# Reshaping a nanobody against propanediol dehydratase

The starting design was a 116-residue nanobody that laid all three of its binding loops (CDRs) against the medium subunit of propanediol dehydratase from Actinomycetes. Nothing was measured in a lab: the structures and binding effects here are all computed predictions.

Target sequence: MTGPGERPAVLVHRQRGAPPEVLREVCAGVEEEGVPVEVVDAPDGLTATALAHAAAQASRLEVGIGVDAAGATAVHHAKLPVDRPPATGRAEATAPDRRRIGRTGARVVKNLPLD

Starting nanobody: QLQLVESGGGLVQAGGSMRLSCAASGSIRSIWTGWHRQAPGKQRELVAAIYLGGTYYDDSVKGRFTISRDNTKNTVYLQMNSLKVEDTAVYYCARFARGGGGRYYWGQGTQVTVSS

Folding the sequences together gives this model.
């Protein structure tokens, strides 16, 4: 049995209370770009950006997405400073914007530029 | 039943170092595990956490505290350097439950007291 983190995937770290509709759209955005995604439950007390950065550090693809309890989102890369996420989304973002966050995560994987 | 056993707390002078340990009765490899602290009269706050190769630190401890994990011993460590009086608190090891819902399993806590 393959454990979490053993397969290359974008990791989505979600906090307790993260709205299911946000998670659905974010994951769909990653998947529609052809990139595997895994959802991992994460502790309270982190911002979406911090969640995303820790997720990126844990991901074999070096890309992570954070979803906080309010539904705010962030995309991050393991090699970037924590305060420089490639993309973020507000809690009140629309469904298309949430989908775009997921697509952005997948596109960061595909472009793996270490600029 | 999952158990978390903290050790390593005690009294230390400001500027000193201390290492806390948290031994888990089950695997912690693919589960968020970390340390929270609660100072008198304050809410419990997340200090540091680890999931696989990913770590998180509260801004108040960055550069001074290091979280690490030994998967063969199912043990999480918190190395605390350059300790300050404001680090005084009960430190709790916490393991996050799988499957949504966000339940924590908590240790009993270990007192850390930093004197000037």
């Amino acid at each position: 049995m393959t454990g979490p983190g053993e397969r290359p995937a974008v990791l989505v770290h979600r906090q307790r209370g993260a709205p299911p509709e946000v998670l659905r759209e974010v994951c769909a955005g990653v998947e529609e770009e052809g990139v595997p995604v895994e959802v991992v439950d994460a502790p309270d007390g982190l911002t979406a950006t911090a969640l995303a950065h820790a997720a990126a550090q844990a991901s074999r693809l070096e890309v992570g997405i954070g979803v906080d309890a309010a539904g705010a989102t962030a995309v991050h890369h393991a090699k970037l400073p924590v305060d420089r996420p490639p993309a973020t989304g507000r809690a009140e973002a629309t469904a298309p914007d949430r989908r775009r966050i997921g697509r952005t995560g997948a596109r960061v994987v595909k472009n793996l530029p270490l600029d | 039943q999952l158990q978390l056993v903290e050790s390593g707390g005690g009294l230390v002078q400001a500027g000193g170092s201390m290492r806390l340990s948290c031994a888990a009765s089950g695997s912690i490899r693919s589960i968020w595990t970390g340390w929270h602290r609660q100072a008198p009269g304050k809410q419990r706050e997340l200090v540091a956490a680890i999931y696989l190769g990913g770590t998180y630190y509260d801004d108040s401890v960055k550069g001074r505290f290091t979280i690490s994990r030994d998967n063969t011993k199912n043990t999480v460590y918190l190395q605390m350097n350059s300790l300050k009086v404001e680090d005084t608190a009960v430190y709790y090891c916490a393991r996050f439950a799988r499957g949504g819902g966000g339940r924590y399993y908590w240790g009993q806590g270990t007192q850390v007291t930093v004197s000037s």

Numbering is sequential along each chain, not by an antibody scheme. In CDR1, W32 nestled among target H13, A42, P43 and A54. In CDR2, Y51, L52 and Y56 lay along a target helix carrying A50 and A58. CDR3 set F96 and Y104 against target P43, while its glycines made backbone hydrogen bonds to target D41 and R16. Each round began from the best design so far, the incumbent.

## Round 1: A to G at position 49, G to S at position 53

The double variant was predicted to lose much of its affinity. Binder A49 had only grazed target P43, and binder G53 target Q57 and A58. The variant had no reliable pose, so neither replacement could be singled out.

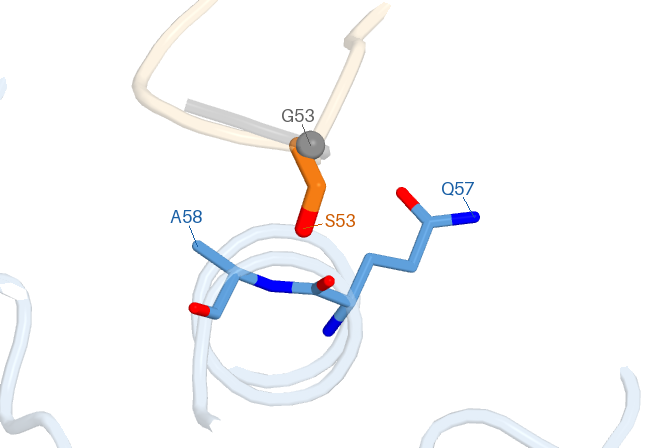
G to S at position 53, overlaid on the earlier pose, with the old residue gray, the new one orange and target Q57 and A58 blue. In every panel, a dashed line is a polar contact in that particular model; the discussion ignores those that don't recur across predictions.

## Round 2: Y to W at position 51

Tryptophan probably left the nanobody binding far less tightly, according to the model. The tyrosine had fitted against target H13, V40 and A58. No convincing pose emerged for the variant, perhaps because the double ring was too bulky there.

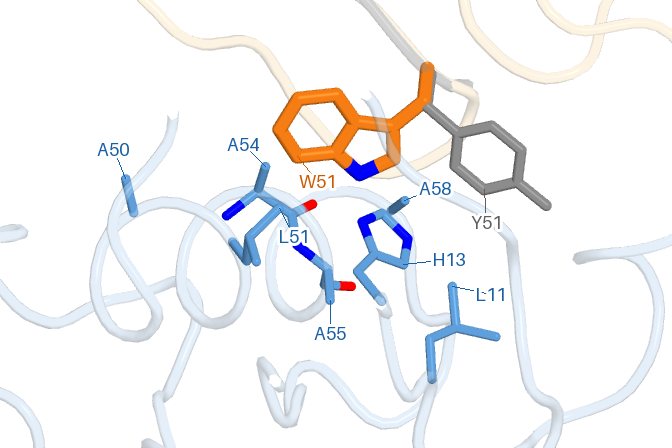
Y to W at position 51, overlaid on the earlier pose near target H13, A54 and A58.

## Round 3: R to L at position 98

The predicted effect of leucine on binding was neutral, and the incumbent stayed. Arginine had skimmed target P4 and D41, and leucine skimmed only D41, suggesting that the positive charge contributed little.

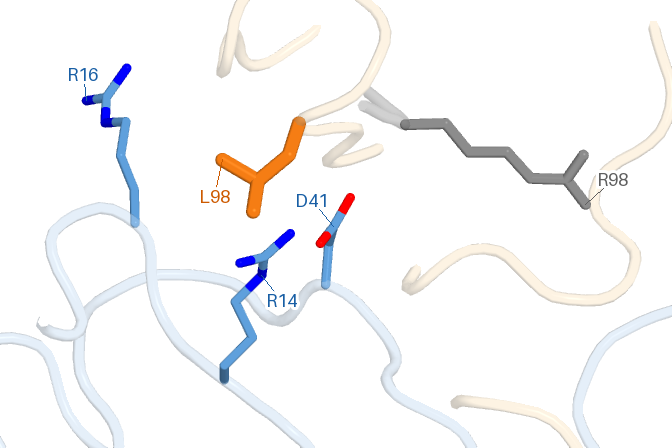
R to L at position 98 in the new pose, near target R14, R16 and D41.

## Round 4: G to N at position 53, G to S at position 102

This variant was expected to gain affinity, and it became the incumbent. Like the glycines before them, binder N53 brushed target Q57 and A58, and binder S102 made a backbone hydrogen bond to target R16. These contacts did not reveal which replacement helped.

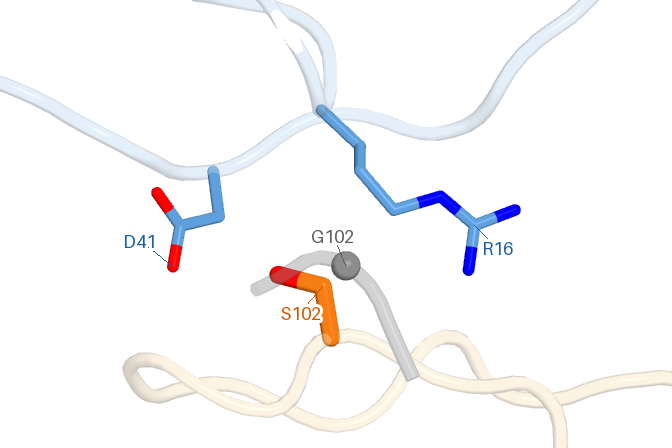
G to S at position 102, beside target R16 and D41.

## Round 5: N to D at position 53

Aspartate left the nanobody binding more tightly in the model and was carried forward. It added a negative charge with little change in shape, keeping the same faint contact with target Q57 and A58. The contacts left the gain unexplained.

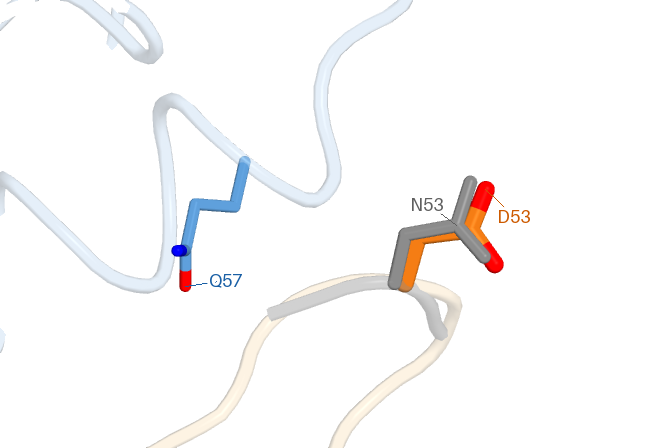
N to D at position 53, beside target Q57.

## Round 6: L to Y at position 52

Against the incumbent, the computed effect of tyrosine was a large reduction in binding. Leucine had rested on target G5 and A58. Tyrosine also reached target P4, but binder S102 lost its backbone bond to target R16, so accommodating the ring may have disturbed contacts elsewhere.

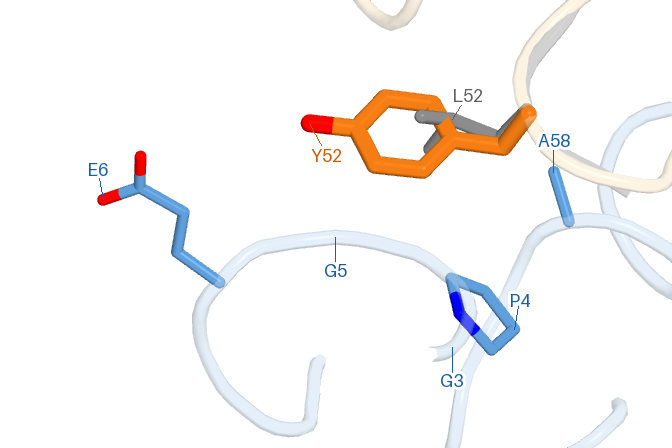
L to Y at position 52, near target P4, G5 and A58.

## Round 7: Y to W at position 51

Tried on the current incumbent, the tryptophan variant was again predicted to lose affinity heavily. Tyrosine's fit against target H13, V40 and A58 gave way to an uncertain pose, just as it had in the starting design.

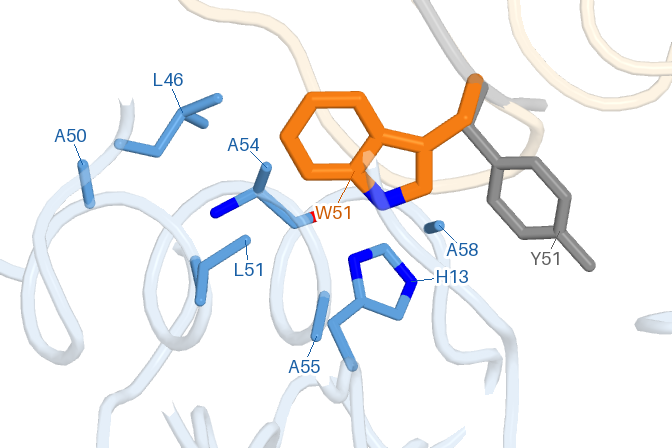
Y to W at position 51, overlaid on the earlier pose near target H13, A54 and A58.

## Round 8: L to E at position 52, R to V at position 98

The pair probably left binding about as tight as before, by the model's estimate, and was not kept. Binder E52 traded leucine's packing on target G5 and A58 for a light touch on A58, while binder V98 stayed marginal near target D41. New hydrogen bonds, from binder W32 to target H13 and binder S102 to target D41, may have compensated.

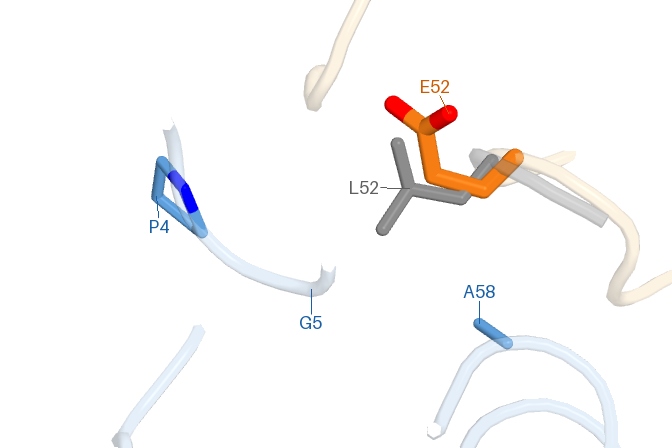
L to E at position 52, near target P4, G5 and A58.

## Round 9: W to M at position 32

The modelled effect of methionine was a steep drop in binding. It retained tryptophan's contacts with target A42 and P43 but lost H13 and A54. The nanobody shifted, and its Y51 came away from target H13 and A58. A thin, flexible chain apparently could not stand in for the broad ring.

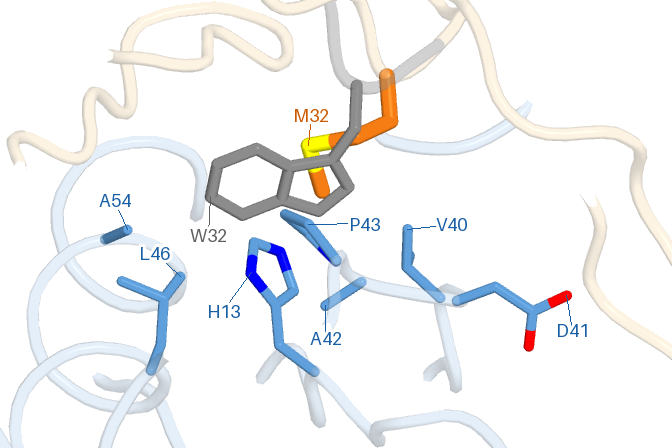
W to M at position 32, among target H13, A42, P43 and A54.

## Round 10: Y to D at position 51

The aspartate variant was expected to lose a great deal of affinity. No dependable pose was found, but a short, charged side chain seemed poorly suited to covering target H13, V40 and A58 as the aromatic ring had.

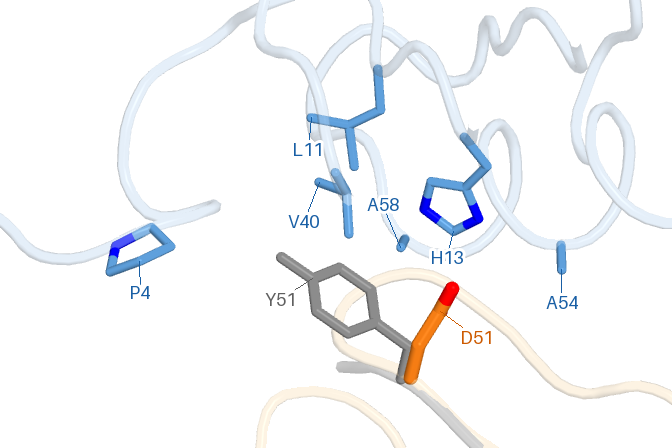
Y to D at position 51, overlaid on the earlier pose near target H13, V40 and A58.

## Round 11: S to Q at position 102

Glutamine was predicted to leave the nanobody binding less tightly. Serine had both leaned on target R16 and bonded to it through the backbone. Glutamine kept only the packing, perhaps because its longer side chain nudged the loop out of position.

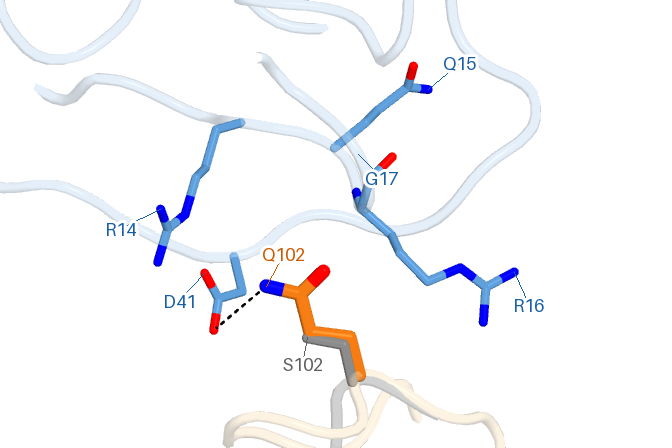
S to Q at position 102, near target R16 and D41.

## Round 12: Y to W at position 104

The computed effect of tryptophan was a large improvement in binding, making this the new incumbent. It gave up tyrosine's hydrogen bond to the backbone of target D44 but stayed against P43, and a wider aromatic face may have suited that proline better.

Elsewhere, binder W32 and G101 gained hydrogen bonds to target D41, while some packing disappeared, including that of binder W32 on target A54. The benefit may therefore have been partly indirect.

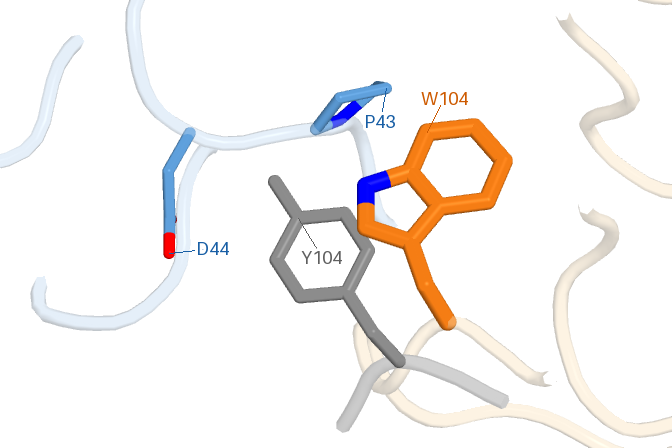
Y to W at position 104, beside target P43 and D44.

## Round 13: W to Y at position 32, S to W at position 102

This variant was predicted to lose affinity sharply, and it docked differently. Binder Y32 hydrogen-bonded to target H13 but lacked tryptophan's hold on target D41 and A42. Binder S102 had by now only hovered near target R16, D41 and A42, whereas W102 landed on target V40 and A58. Either replacement could have driven the move.

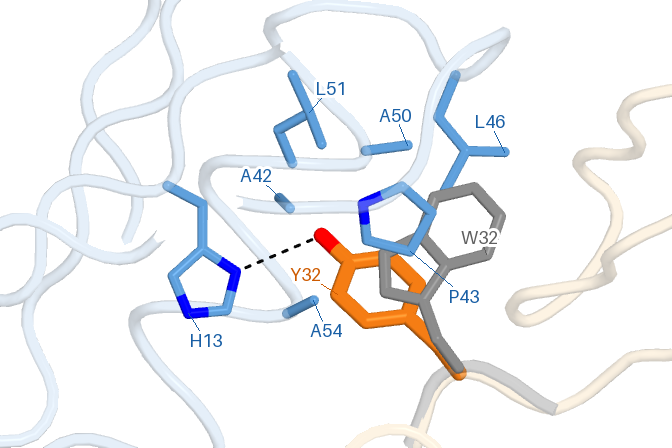
W to Y at position 32 in the new pose, among target H13, P43, L46 and A54.

## Round 14: L to F at position 52

Phenylalanine left the modelled binding much weaker. It extended leucine's contact with target A58 to Q57, but the pose slid, separating binder W32 from target D41 and A42, and binder Y51 from target V40. As with tyrosine, extra local contact seemed to come at a cost elsewhere.

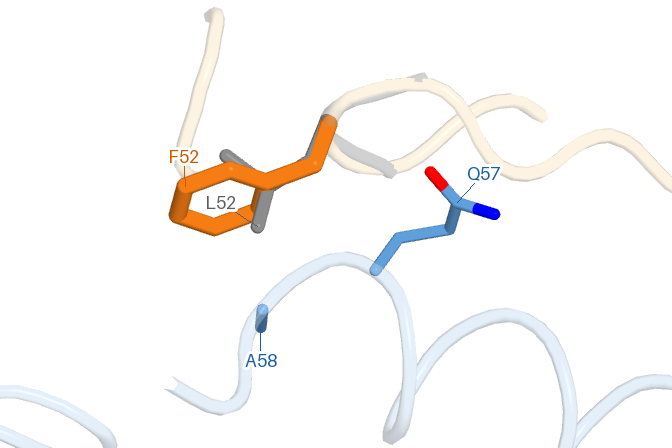
L to F at position 52 in the new pose, beside target Q57 and A58.

## Round 15: G to H at position 54

The expected effect of histidine was a severe reduction in binding. Glycine had sat lightly against target A54, Q57 and A58. The variant could not be placed with confidence, possibly because the helix left little room for a side chain.

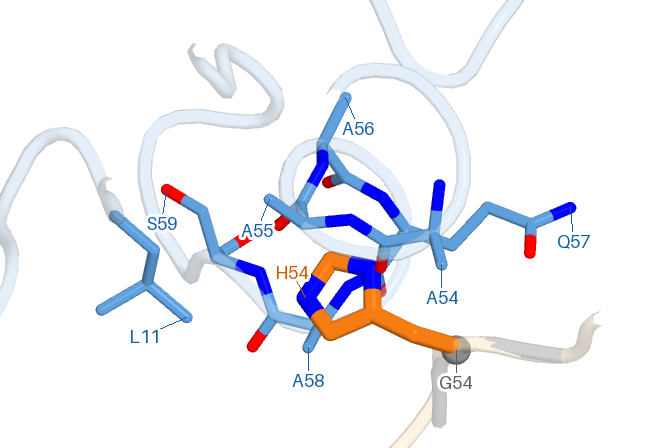
G to H at position 54, overlaid on the earlier pose near target A54, Q57 and A58.

## Round 16: G to Q at position 54, W to L at position 104

The double variant was computed to lose much of its affinity. In a shifted pose, binder Q54 pressed on target A54 and Q57, which glycine had merely brushed, and binder T55 lost its backbone bond to Q57. Binder L104 met target R16 instead of P43. The two effects could not be separated.

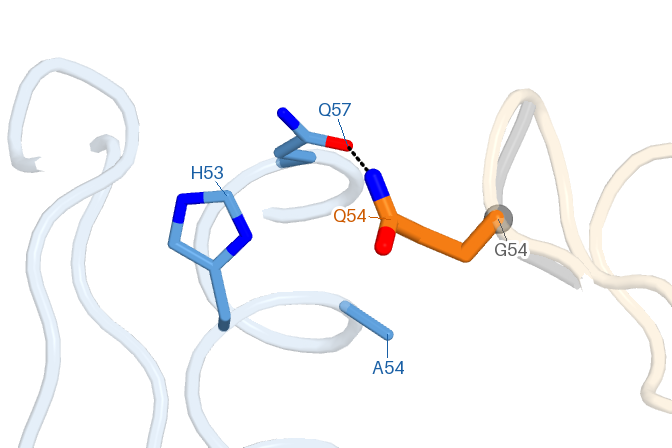
G to Q at position 54 in the new pose, near target H53, A54 and Q57.

## Round 17: L to G at position 52

Glycine probably left the nanobody binding far less tightly, the prediction indicated. Leucine's packing against target A58 all but vanished, and binder W32 and G101 lost their bonds to target D41, although binder G99 gained one. Removing the side chain may also have loosened the loop.

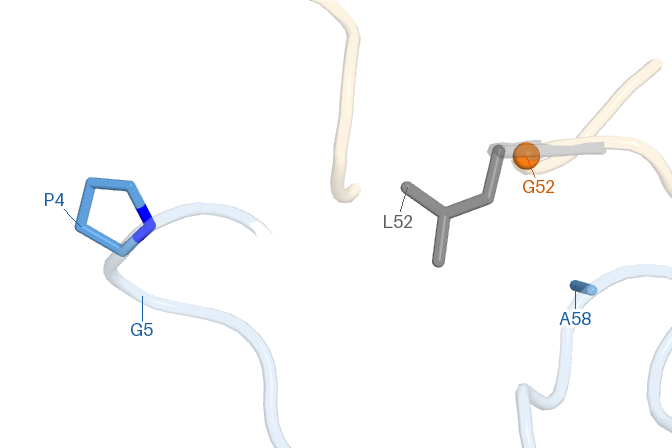
L to G at position 52, near target P4, G5 and A58.

## Round 18: L to G at position 52, W to Y at position 104

The predicted effect of this pair was a large reduction in binding. Binder Y104 stayed on target P43 and recovered its bond to the D44 backbone, but binder G52 again scarcely reached target A58. The result agreed with rounds 12 and 17, which had separately favored tryptophan and leucine.

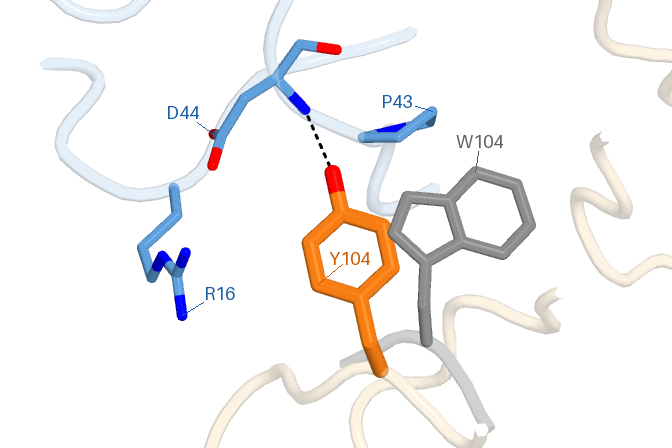
W to Y at position 104, near target R16, P43 and D44.

## The final design

The best design was the incumbent from round 12, carrying G to D at position 53, G to S at position 102 and Y to W at position 104. It was predicted to bind far better than the start, with a confidently modelled interface.

Final nanobody: QLQLVESGGGLVQAGGSMRLSCAASGSIRSIWTGWHRQAPGKQRELVAAIYLDGTYYDDSVKGRFTISRDNTKNTVYLQMNSLKVEDTAVYYCARFARGGGSRWYWGQGTQVTVSS

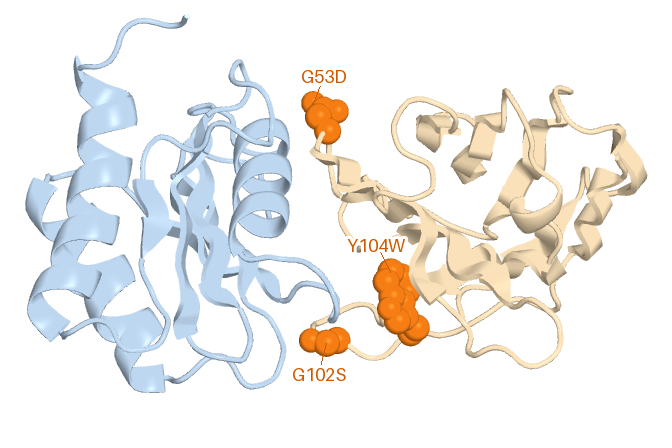
The final complex, with the target pale blue, the binder pale orange and side chains that differ from the start as orange spheres.

## What this target wants from a binder

The predictions favored aromatic side chains around target P43: binder W32, which also reached target H13 and the D41 backbone, the unchanged F96, and tryptophan over tyrosine at position 104. At binder position 102, serine was preferred to glutamine.

Along the target helix, they favored binder Y51 against target V40 and A58, a medium-sized L52, aspartate at 53 and glycine at 54. Binder T55 and Y56, never varied, completed this side, with T55 hydrogen-bonding to target Q57 and Y56 resting on target L46 and A50.

The predictions argued against methionine at binder position 32, tryptophan or aspartate at 51, and bulk at 54. At position 52, both aromatic rings and glycine fared badly, although glutamate was tolerated alongside valine at 98. A larger side chain that gained local contacts was no advantage when it unsettled the rest of the interface.